Engineer: The target is a VOC domain-containing protein from Streptomyces, possibly just one domain of it: MKQQPAPNAPSICPYLFYRDPAKGFAFLLEAFGLEKRTVHEVDGQVLNAQAGLGPYTVFVGQARTERKLQPASELPAVHAGVMMVVDDVDAHYRRAHQAGAVIEYEPRDMPYGLREYGARDLEGNLWFFASHLTS

The binder is a nanobody, numbered sequentially along its chain, and it starts as: QVQLVESGGGLVQAGGSLRLSCTASGYTSDIVLMAWYRQAPGKERELVAAIFDNGLTNYADSVKGRFTISRDNTKNTVSLQMDSLKPEDTAVYYCNAASLDRSRLSFVHFWGQGTQVTVSS

Predicted structure:
Amino acid sequence: MKQQPAPNAPSICPYLFYRDPAKGFAFLLEAFGLEKRTVHEVDGQVLNAQAGLGPYTVFVGQARTERKLQPASELPAVHAGVMMVVDDVDAHYRRAHQAGAVIEYEPRDMPYGLREYGARDLEGNLWFFASHLTS
Amino acid sequence: QVQLVESGGGLVQAGGSLRLSCTASGYTSDIVLMAWYRQAPGKERELVAAIFDNGLTNYADSVKGRFTISRDNTKNTVSLQMDSLKPEDTAVYYCNAASLDRSRLSFVHFWGQGTQVTVSS
Repeated sequence: MKQQPAPNAPSICPYLFYRDPAKGFAFLLEAFGLEKRTVHEVDGQVLNAQAGLGPYTVFVGQARTERKLQPASELPAVHAGVMMVVDDVDAHYRRAHQAGAVIEYEPRDMPYGLREYGARDLEGNLWFFASHLTS
Repeated sequence: QVQLVESGGGLVQAGGSLRLSCTASGYTSDIVLMAWYRQAPGKERELVAAIFDNGLTNYADSVKGRFTISRDNTKNTVSLQMDSLKPEDTAVYYCNAASLDRSRLSFVHFWGQGTQVTVSS
């Protein structure tokens, strides 16, 4: 069983908006190895959900054009991304690549002490996954 | 269910070109990605190229710049244009579709029967 944070503990969580939250959520689980935490459905449609890895939580919400919340794939550019530290970035990369994630760059050692790769999810959101270098 | 039919394989000389096509039928409304995988004798099946329902694409490094995946505006047909073919591209090429199972929030993968591509020296 994975730990869940205390209800009132301070945290910062990415909140991503998908045209189809069910597809977006399922992709995060399959390609990026995130875990299902919560799913809120109304009339059989996923309205929002939470995916997690260890203490980290990502909120998945529905894109709402009338509120100017559009998925990355419908925008001319993305100016933000999600960075997650994972146990084995090379294994994580292989899983994501095999699942069809768009790879921005393969795992490489960065000058700031991480081994890191970049990818996009199925609606174009930018993700970075890394493991700490042991030196 | 989803059924996939591939076409376009064959024998070609190194440096030549082939175009593979794959058409999906059945319950296609929840397909989120279509892809080409390949498997050479004695090797594991590997991703070659993928295209999402929103048009985003992904390529294996070994084929980037030489292969192009595209889809028909009907969204049920994907093609793989293979240029500058090399003998190491010889493999059975399989079409794959990933479809969302909305009750489980997970993907179900459907596979074509495969089409042989042989690149001679």

Where does it sit?

Analyst: Its CDR3 lies against the target helix bearing Ala22, Lys23, Phe27 and Glu30. CDR2 meets the target's loops around Gly100 and Leu122, and the framework reaches target Gln98. All structures and binding effects here are computed, and none is measured.

Engineer: The best design so far is our reference, and each step mutates it. What does L100D do in CDR3?

Analyst: Binder Leu100 packs against target Ala22 and Lys23. With aspartate, predicted affinity decreases sharply, and no reliable binding pose emerges. A nearby lysine might seem to invite an acid, but leucine probably supplies nonpolar packing that a short, charged group cannot.

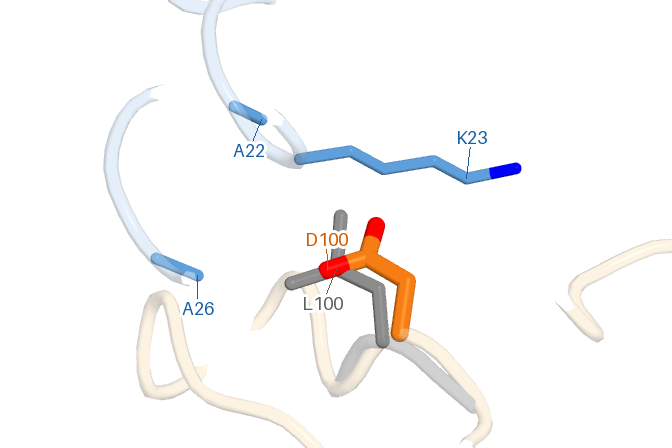
L100D beside target Ala22, Lys23 and Ala26, with the old side chain gray, the new one orange and target residues blue. Only one of the repeated predictions is pictured each time, with dashes for its possible hydrogen bonds; only those that persist from model to model count as bonds in the text.

Engineer: What about F52K in CDR2?

Analyst: Binder Phe52 rests on target Phe27, Gly100 and Leu122. Predicted affinity hardly moves, so the reference stays. Lysine loses Phe27 but still packs on Leu122 and hydrogen-bonds to the Gly100 backbone. The polar contact may offset the lost ring packing.

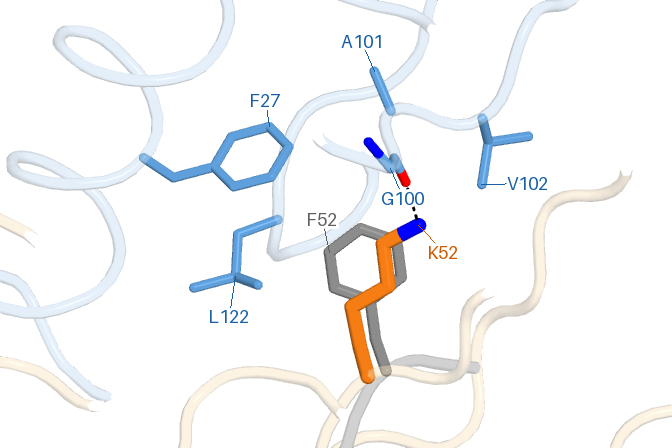
F52K with target Phe27, Gly100, Ala101, Val102 and Leu122.

Engineer: And S29D in CDR1?

Analyst: Binder Ser29 has no lasting contact with the target. The modelled interaction is essentially unchanged, and the mutation is not kept. Aspartate finds no partner either, which likely explains the indifference.

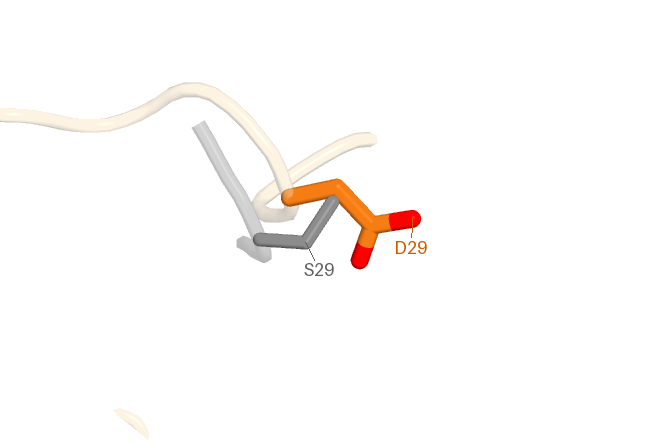
S29D, with no target residue near enough to draw.

Engineer: Suppose N58I comes together with L100D.

Analyst: Binder Asn58 hydrogen-bonds to the backbone of target Ala101 and packs on Ala101 and Val102, while Leu100 contacts Ala22 and Lys23. The modelled interaction gets much weaker, with no dependable pose. Isoleucine cannot make that side-chain hydrogen bond, but L100D alone does comparable damage, so N58I cannot be judged.

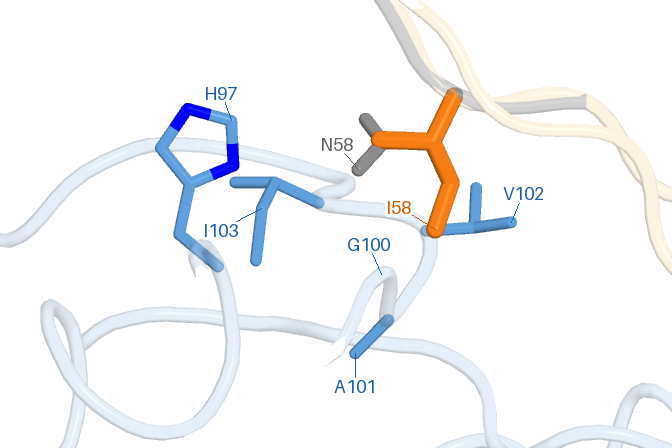
N58I overlaid on the reference pose, near target His97, Gly100, Ala101, Val102 and Ile103.

Engineer: How do L100E and S106G fare?

Analyst: These replace the binder's leucine on target Ala22 and Lys23 and a serine that grazes Ala26. There is a large decrease in predicted affinity, and the binder's placement becomes uncertain. A longer acid seems no better suited to this patch, though glycine might also loosen CDR3.

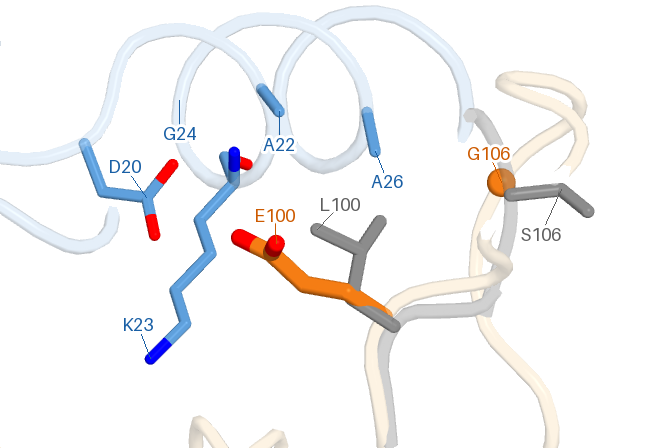
L100E and S106G overlaid on the reference pose, near target Asp20, Ala22, Lys23, Gly24 and Ala26.

Engineer: What happens with F52Y and R102Y?

Analyst: Binder Phe52 covers target Phe27, Gly100 and Leu122. Binder Arg102 forms a salt bridge with Asp20, while lying near the like-charged Lys23. Predicted affinity decreases, and the pair is dropped. Tyr52 keeps Phe27 and Leu122 and hydrogen-bonds to the Gly100 backbone, whereas Tyr102 simply packs on Ala22. The lost salt bridge is a plausible cause, though neither mutation is tested alone.

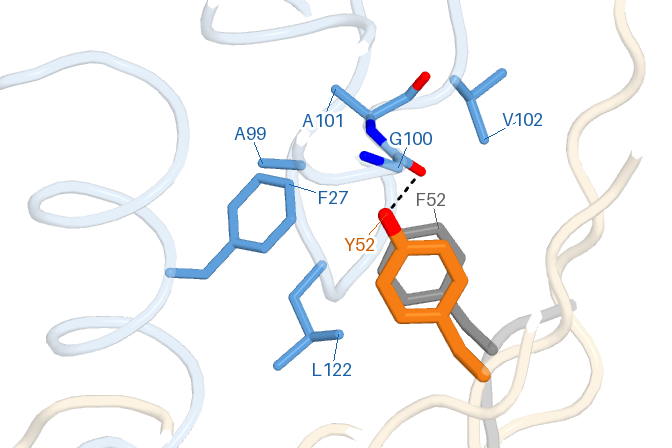
F52Y with target Phe27, Ala99, Gly100, Ala101, Val102 and Leu122.

Engineer: What does T57A do in CDR2?

Analyst: Binder Thr57 only brushes target Val102. The modelled interaction gets stronger, and this design becomes the reference. Alanine touches Val102 just as lightly, so the contacts do not explain the gain.

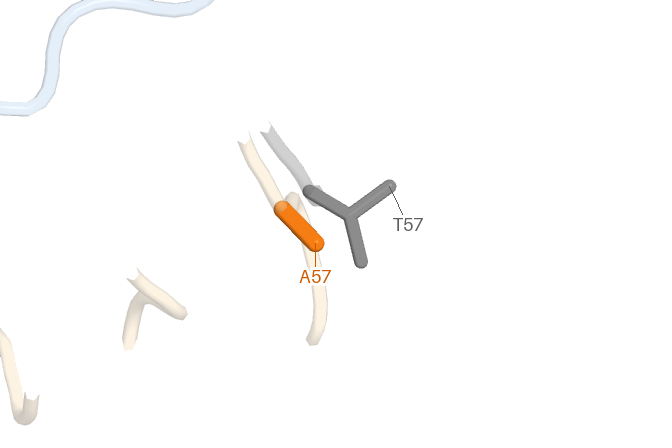
T57A, with no target residue within drawing range.

Engineer: With Ala57 in place, what about L33E and F52L?

Analyst: Binder Leu33 lightly touches target Ala99 and Gly100, next to where Phe52 meets Phe27, Gly100 and Leu122. Predicted affinity decreases steeply, and no convincing pose remains. Glutamate may be unwelcome near backbone carbonyls, and leucine offers neither the ring's breadth nor lysine's hydrogen bond. Either could be responsible.

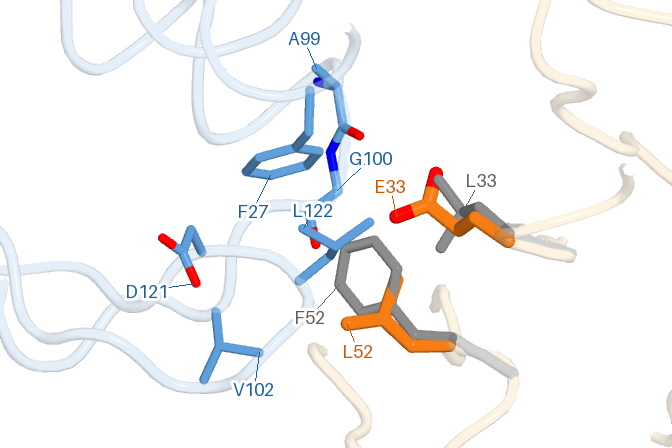
F52L and L33E overlaid on the reference pose, near target Phe27, Ala99, Gly100, Val102, Asp121 and Leu122.

Engineer: And N54P with R102K?

Analyst: Binder Asn54 hydrogen-bonds to the backbone of target Leu122, and Arg102 pairs with Asp20. The modelled interaction gets far weaker. Proline only skims Ser73 and Leu122, and lysine holds no steady contact despite its charge. Binder Asp53 also loses its salt bridge to target Lys23. Binder Val32 and Phe52 gain some packing, apparently too little to replace those polar links.

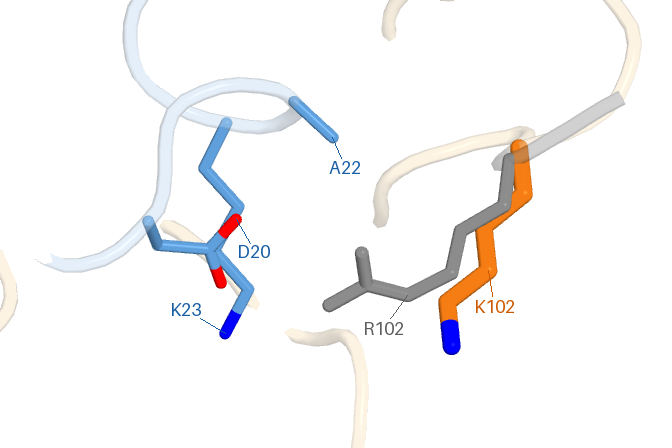
R102K with target Asp20, Ala22 and Lys23.

Engineer: How about R104E and F107L, both in CDR3?

Analyst: Binder Arg104 barely reaches target Lys36, and Phe107 lies on Ala26, Phe27 and Glu30. Predicted affinity increases, so both mutations enter the reference. Leucine keeps the same partners, and glutamate remains at the fringe of Lys36. Binder Arg102 also no longer sits close to target Lys23. Less charge repulsion or a better fit on the helix could account for the gain, but the credit belongs to the pair.

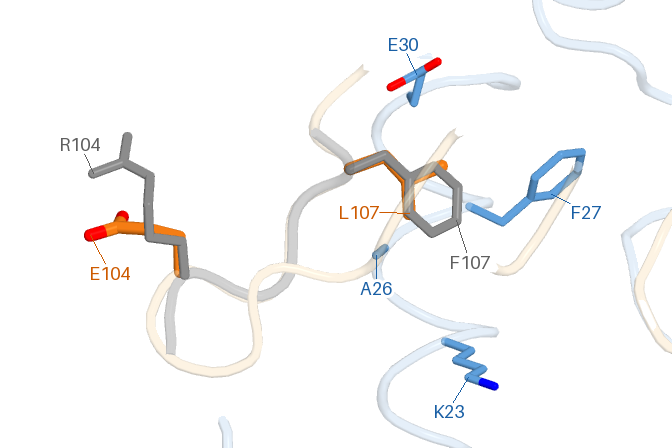
F107L and R104E with target Lys23, Ala26, Phe27 and Glu30.

Engineer: What does Y59W do on that background?

Analyst: Binder Tyr59 makes glancing contact with target His97. The modelled interaction holds about level, and tyrosine stays. Tryptophan is equally peripheral, so its larger ring probably finds nothing more to cover.

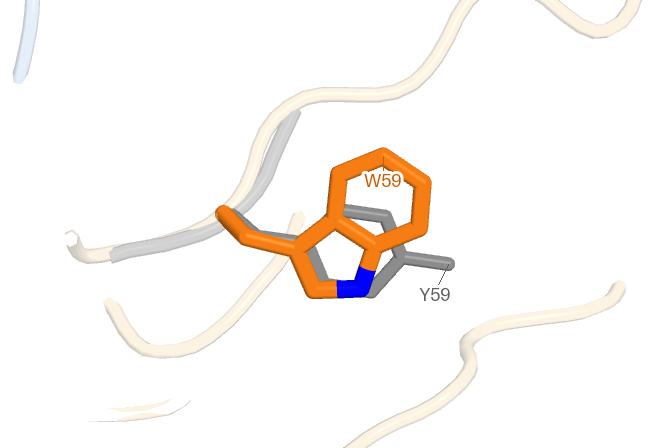
Y59W, with no target residue close enough to show.

Engineer: What about L100F with S106R?

Analyst: Binder Leu100 sits on target Ala22 and Lys23, and Ser106 just touches Ala26. Predicted affinity decreases greatly. Phenylalanine keeps leucine's partners and adds Ala26, which Arg106 only grazes. However, binder Leu105 loses its packing on target Ala22 and Val46, suggesting that the loop is displaced.

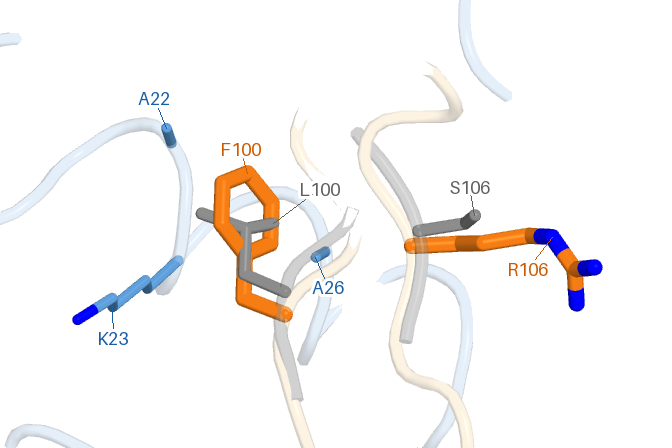
L100F and S106R with target Ala22, Lys23 and Ala26.

Engineer: And L100F by itself?

Analyst: The same leucine on Ala22 and Lys23 is replaced, with Ser106 left alone. Again the modelled interaction gets much weaker, so phenylalanine is enough to cause a large loss. The ring reaches Ala26, and Leu105 again leaves Ala22 and Val46. Target Lys23 also switches its salt bridge from binder Asp53 to Asp30. The extra bulk seems to gain a contact at its neighbors' expense.

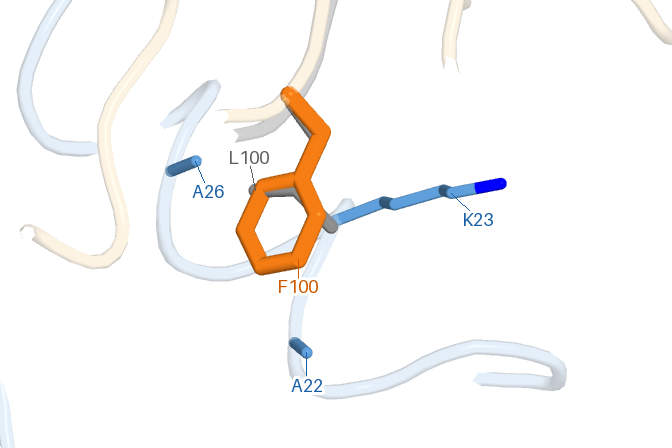
L100F alone with target Ala22, Lys23 and Ala26.

Engineer: How does L100W compare?

Analyst: Tryptophan takes over from the leucine packed on target Ala22 and Lys23. The decrease in predicted affinity is large, and no trustworthy pose is found. Alongside the acids and phenylalanine, this suggests a spot that needs both nonpolar character and modest size.

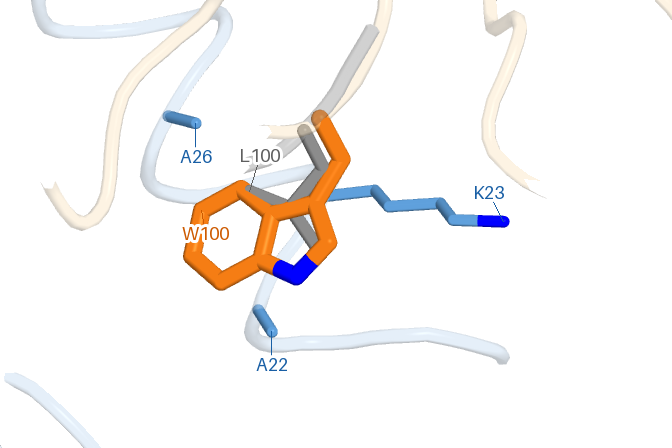
L100W with target Ala22, Lys23 and Ala26.

Engineer: What happens with F52R and L107F?

Analyst: Binder Phe52 contacts target Phe27, Gly100 and Leu122, while Leu107 contacts Ala26, Phe27 and Glu30. The modelled interaction gets substantially weaker. Arginine keeps Leu122 and hydrogen-bonds to the Asp121 and Leu122 backbones, but leaves Phe27 and Gly100. The restored Phe107 has leucine's partners.

Elsewhere, binder Asn54 loses its bond to Leu122, Asn58 and His109 lose some packing, and Arg102 is back near target Lys23, although Val32 and Leu33 gain packing. Arginine may be displacing Asn54, but the reversal at 107 could contribute too.

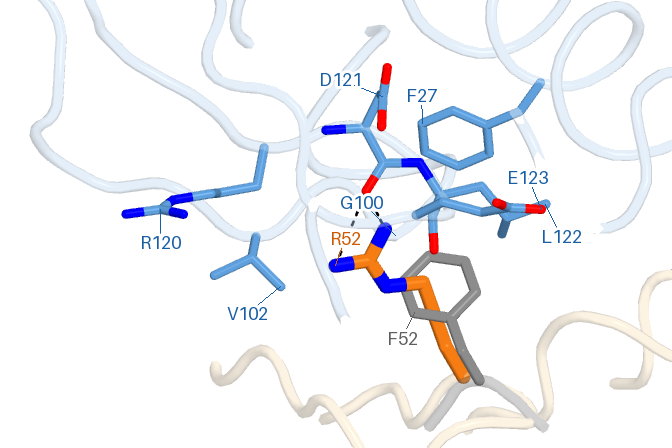
F52R with target Phe27, Gly100, Val102, Arg120, Asp121, Leu122 and Glu123.

Engineer: And L33K with D53E?

Analyst: Binder Leu33 scarcely touches target Ala99, and Asp53 forms a salt bridge with Lys23. Predicted affinity increases, making this the new reference. Lysine hydrogen-bonds to the Ala99 backbone, and glutamate preserves the salt bridge. A donor may suit that backbone better than leucine or the earlier glutamate, and the longer acid at 53 may reach Lys23 more comfortably. Their shares cannot be separated.

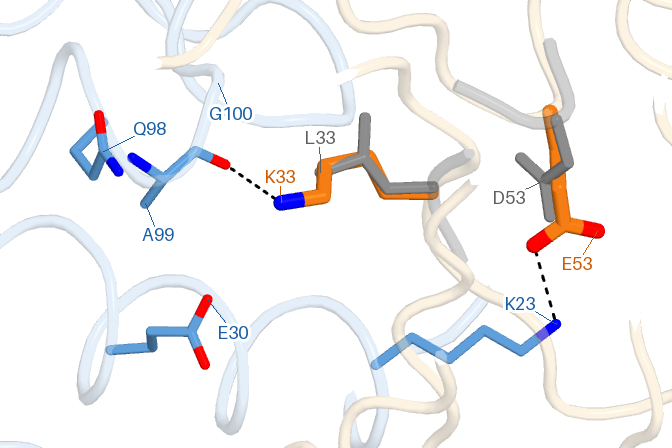
L33K and D53E with target Lys23, Glu30, Gln98, Ala99 and Gly100.

Engineer: What about L100Y with R102F?

Analyst: These remove the binder's leucine from target Ala22 and Lys23 and its arginine from Asp20. The modelled interaction gets far weaker, leaving no credible pose. Tyrosine probably crowds position 100 like the other rings, and phenylalanine cannot form a salt bridge.

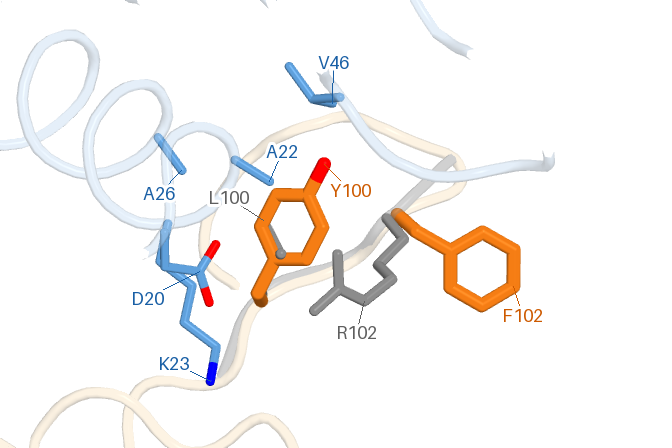
L100Y and R102F with target Asp20, Ala22, Lys23, Ala26 and Val46.

Engineer: Which design comes out best overall?

Analyst: The one carrying T57A, R104E, F107L, L33K and D53E. Its predicted affinity is far above that of the start, and its interface is modelled with confidence. Its sequence is: QVQLVESGGGLVQAGGSLRLSCTASGYTSDIVKMAWYRQAPGKERELVAAIFENGLANYADSVKGRFTISRDNTKNTVSLQMDSLKPEDTAVYYCNAASLDRSELSLVHFWGQGTQVTVSS

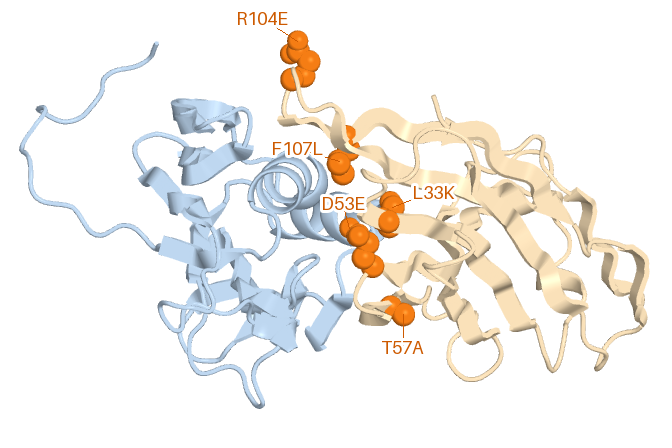
The final complex, with the target pale blue, the binder pale orange and side chains that differ from the start as orange spheres.

Engineer: So what does this target want from a binder?

Analyst: The predictions favor moderate-sized nonpolar side chains against the target helix: binder Leu100 on Ala22 and Lys23, Leu105 on Ala22, Phe25, Val39 and Val46, and Leu107 on Ala26, Phe27 and Glu30. Around them, binder Arg102 pairs with Asp20, Glu53 pairs with Lys23, and His109 hydrogen-bonds to Glu30.

Across the rest of the site, they favor hydrogen bonds to the target's backbone, from binder Lys33 to Ala99, Tyr37 to Gln98, Asn54 to Leu122 and Asn58 to Ala101. Binder Phe52 spans Phe27, Gly100 and Leu122, though lysine does about as well there. Ala57 helps for unclear reasons, Glu104 is supported only together with Leu107, and the mutations at 29 and 59 make little difference.

Above all, the predictions argue against acids or aromatic rings at binder position 100. They also suggest keeping Arg102, although it is only ever replaced alongside another mutation, and being wary of any new contact that dislodges its neighbors.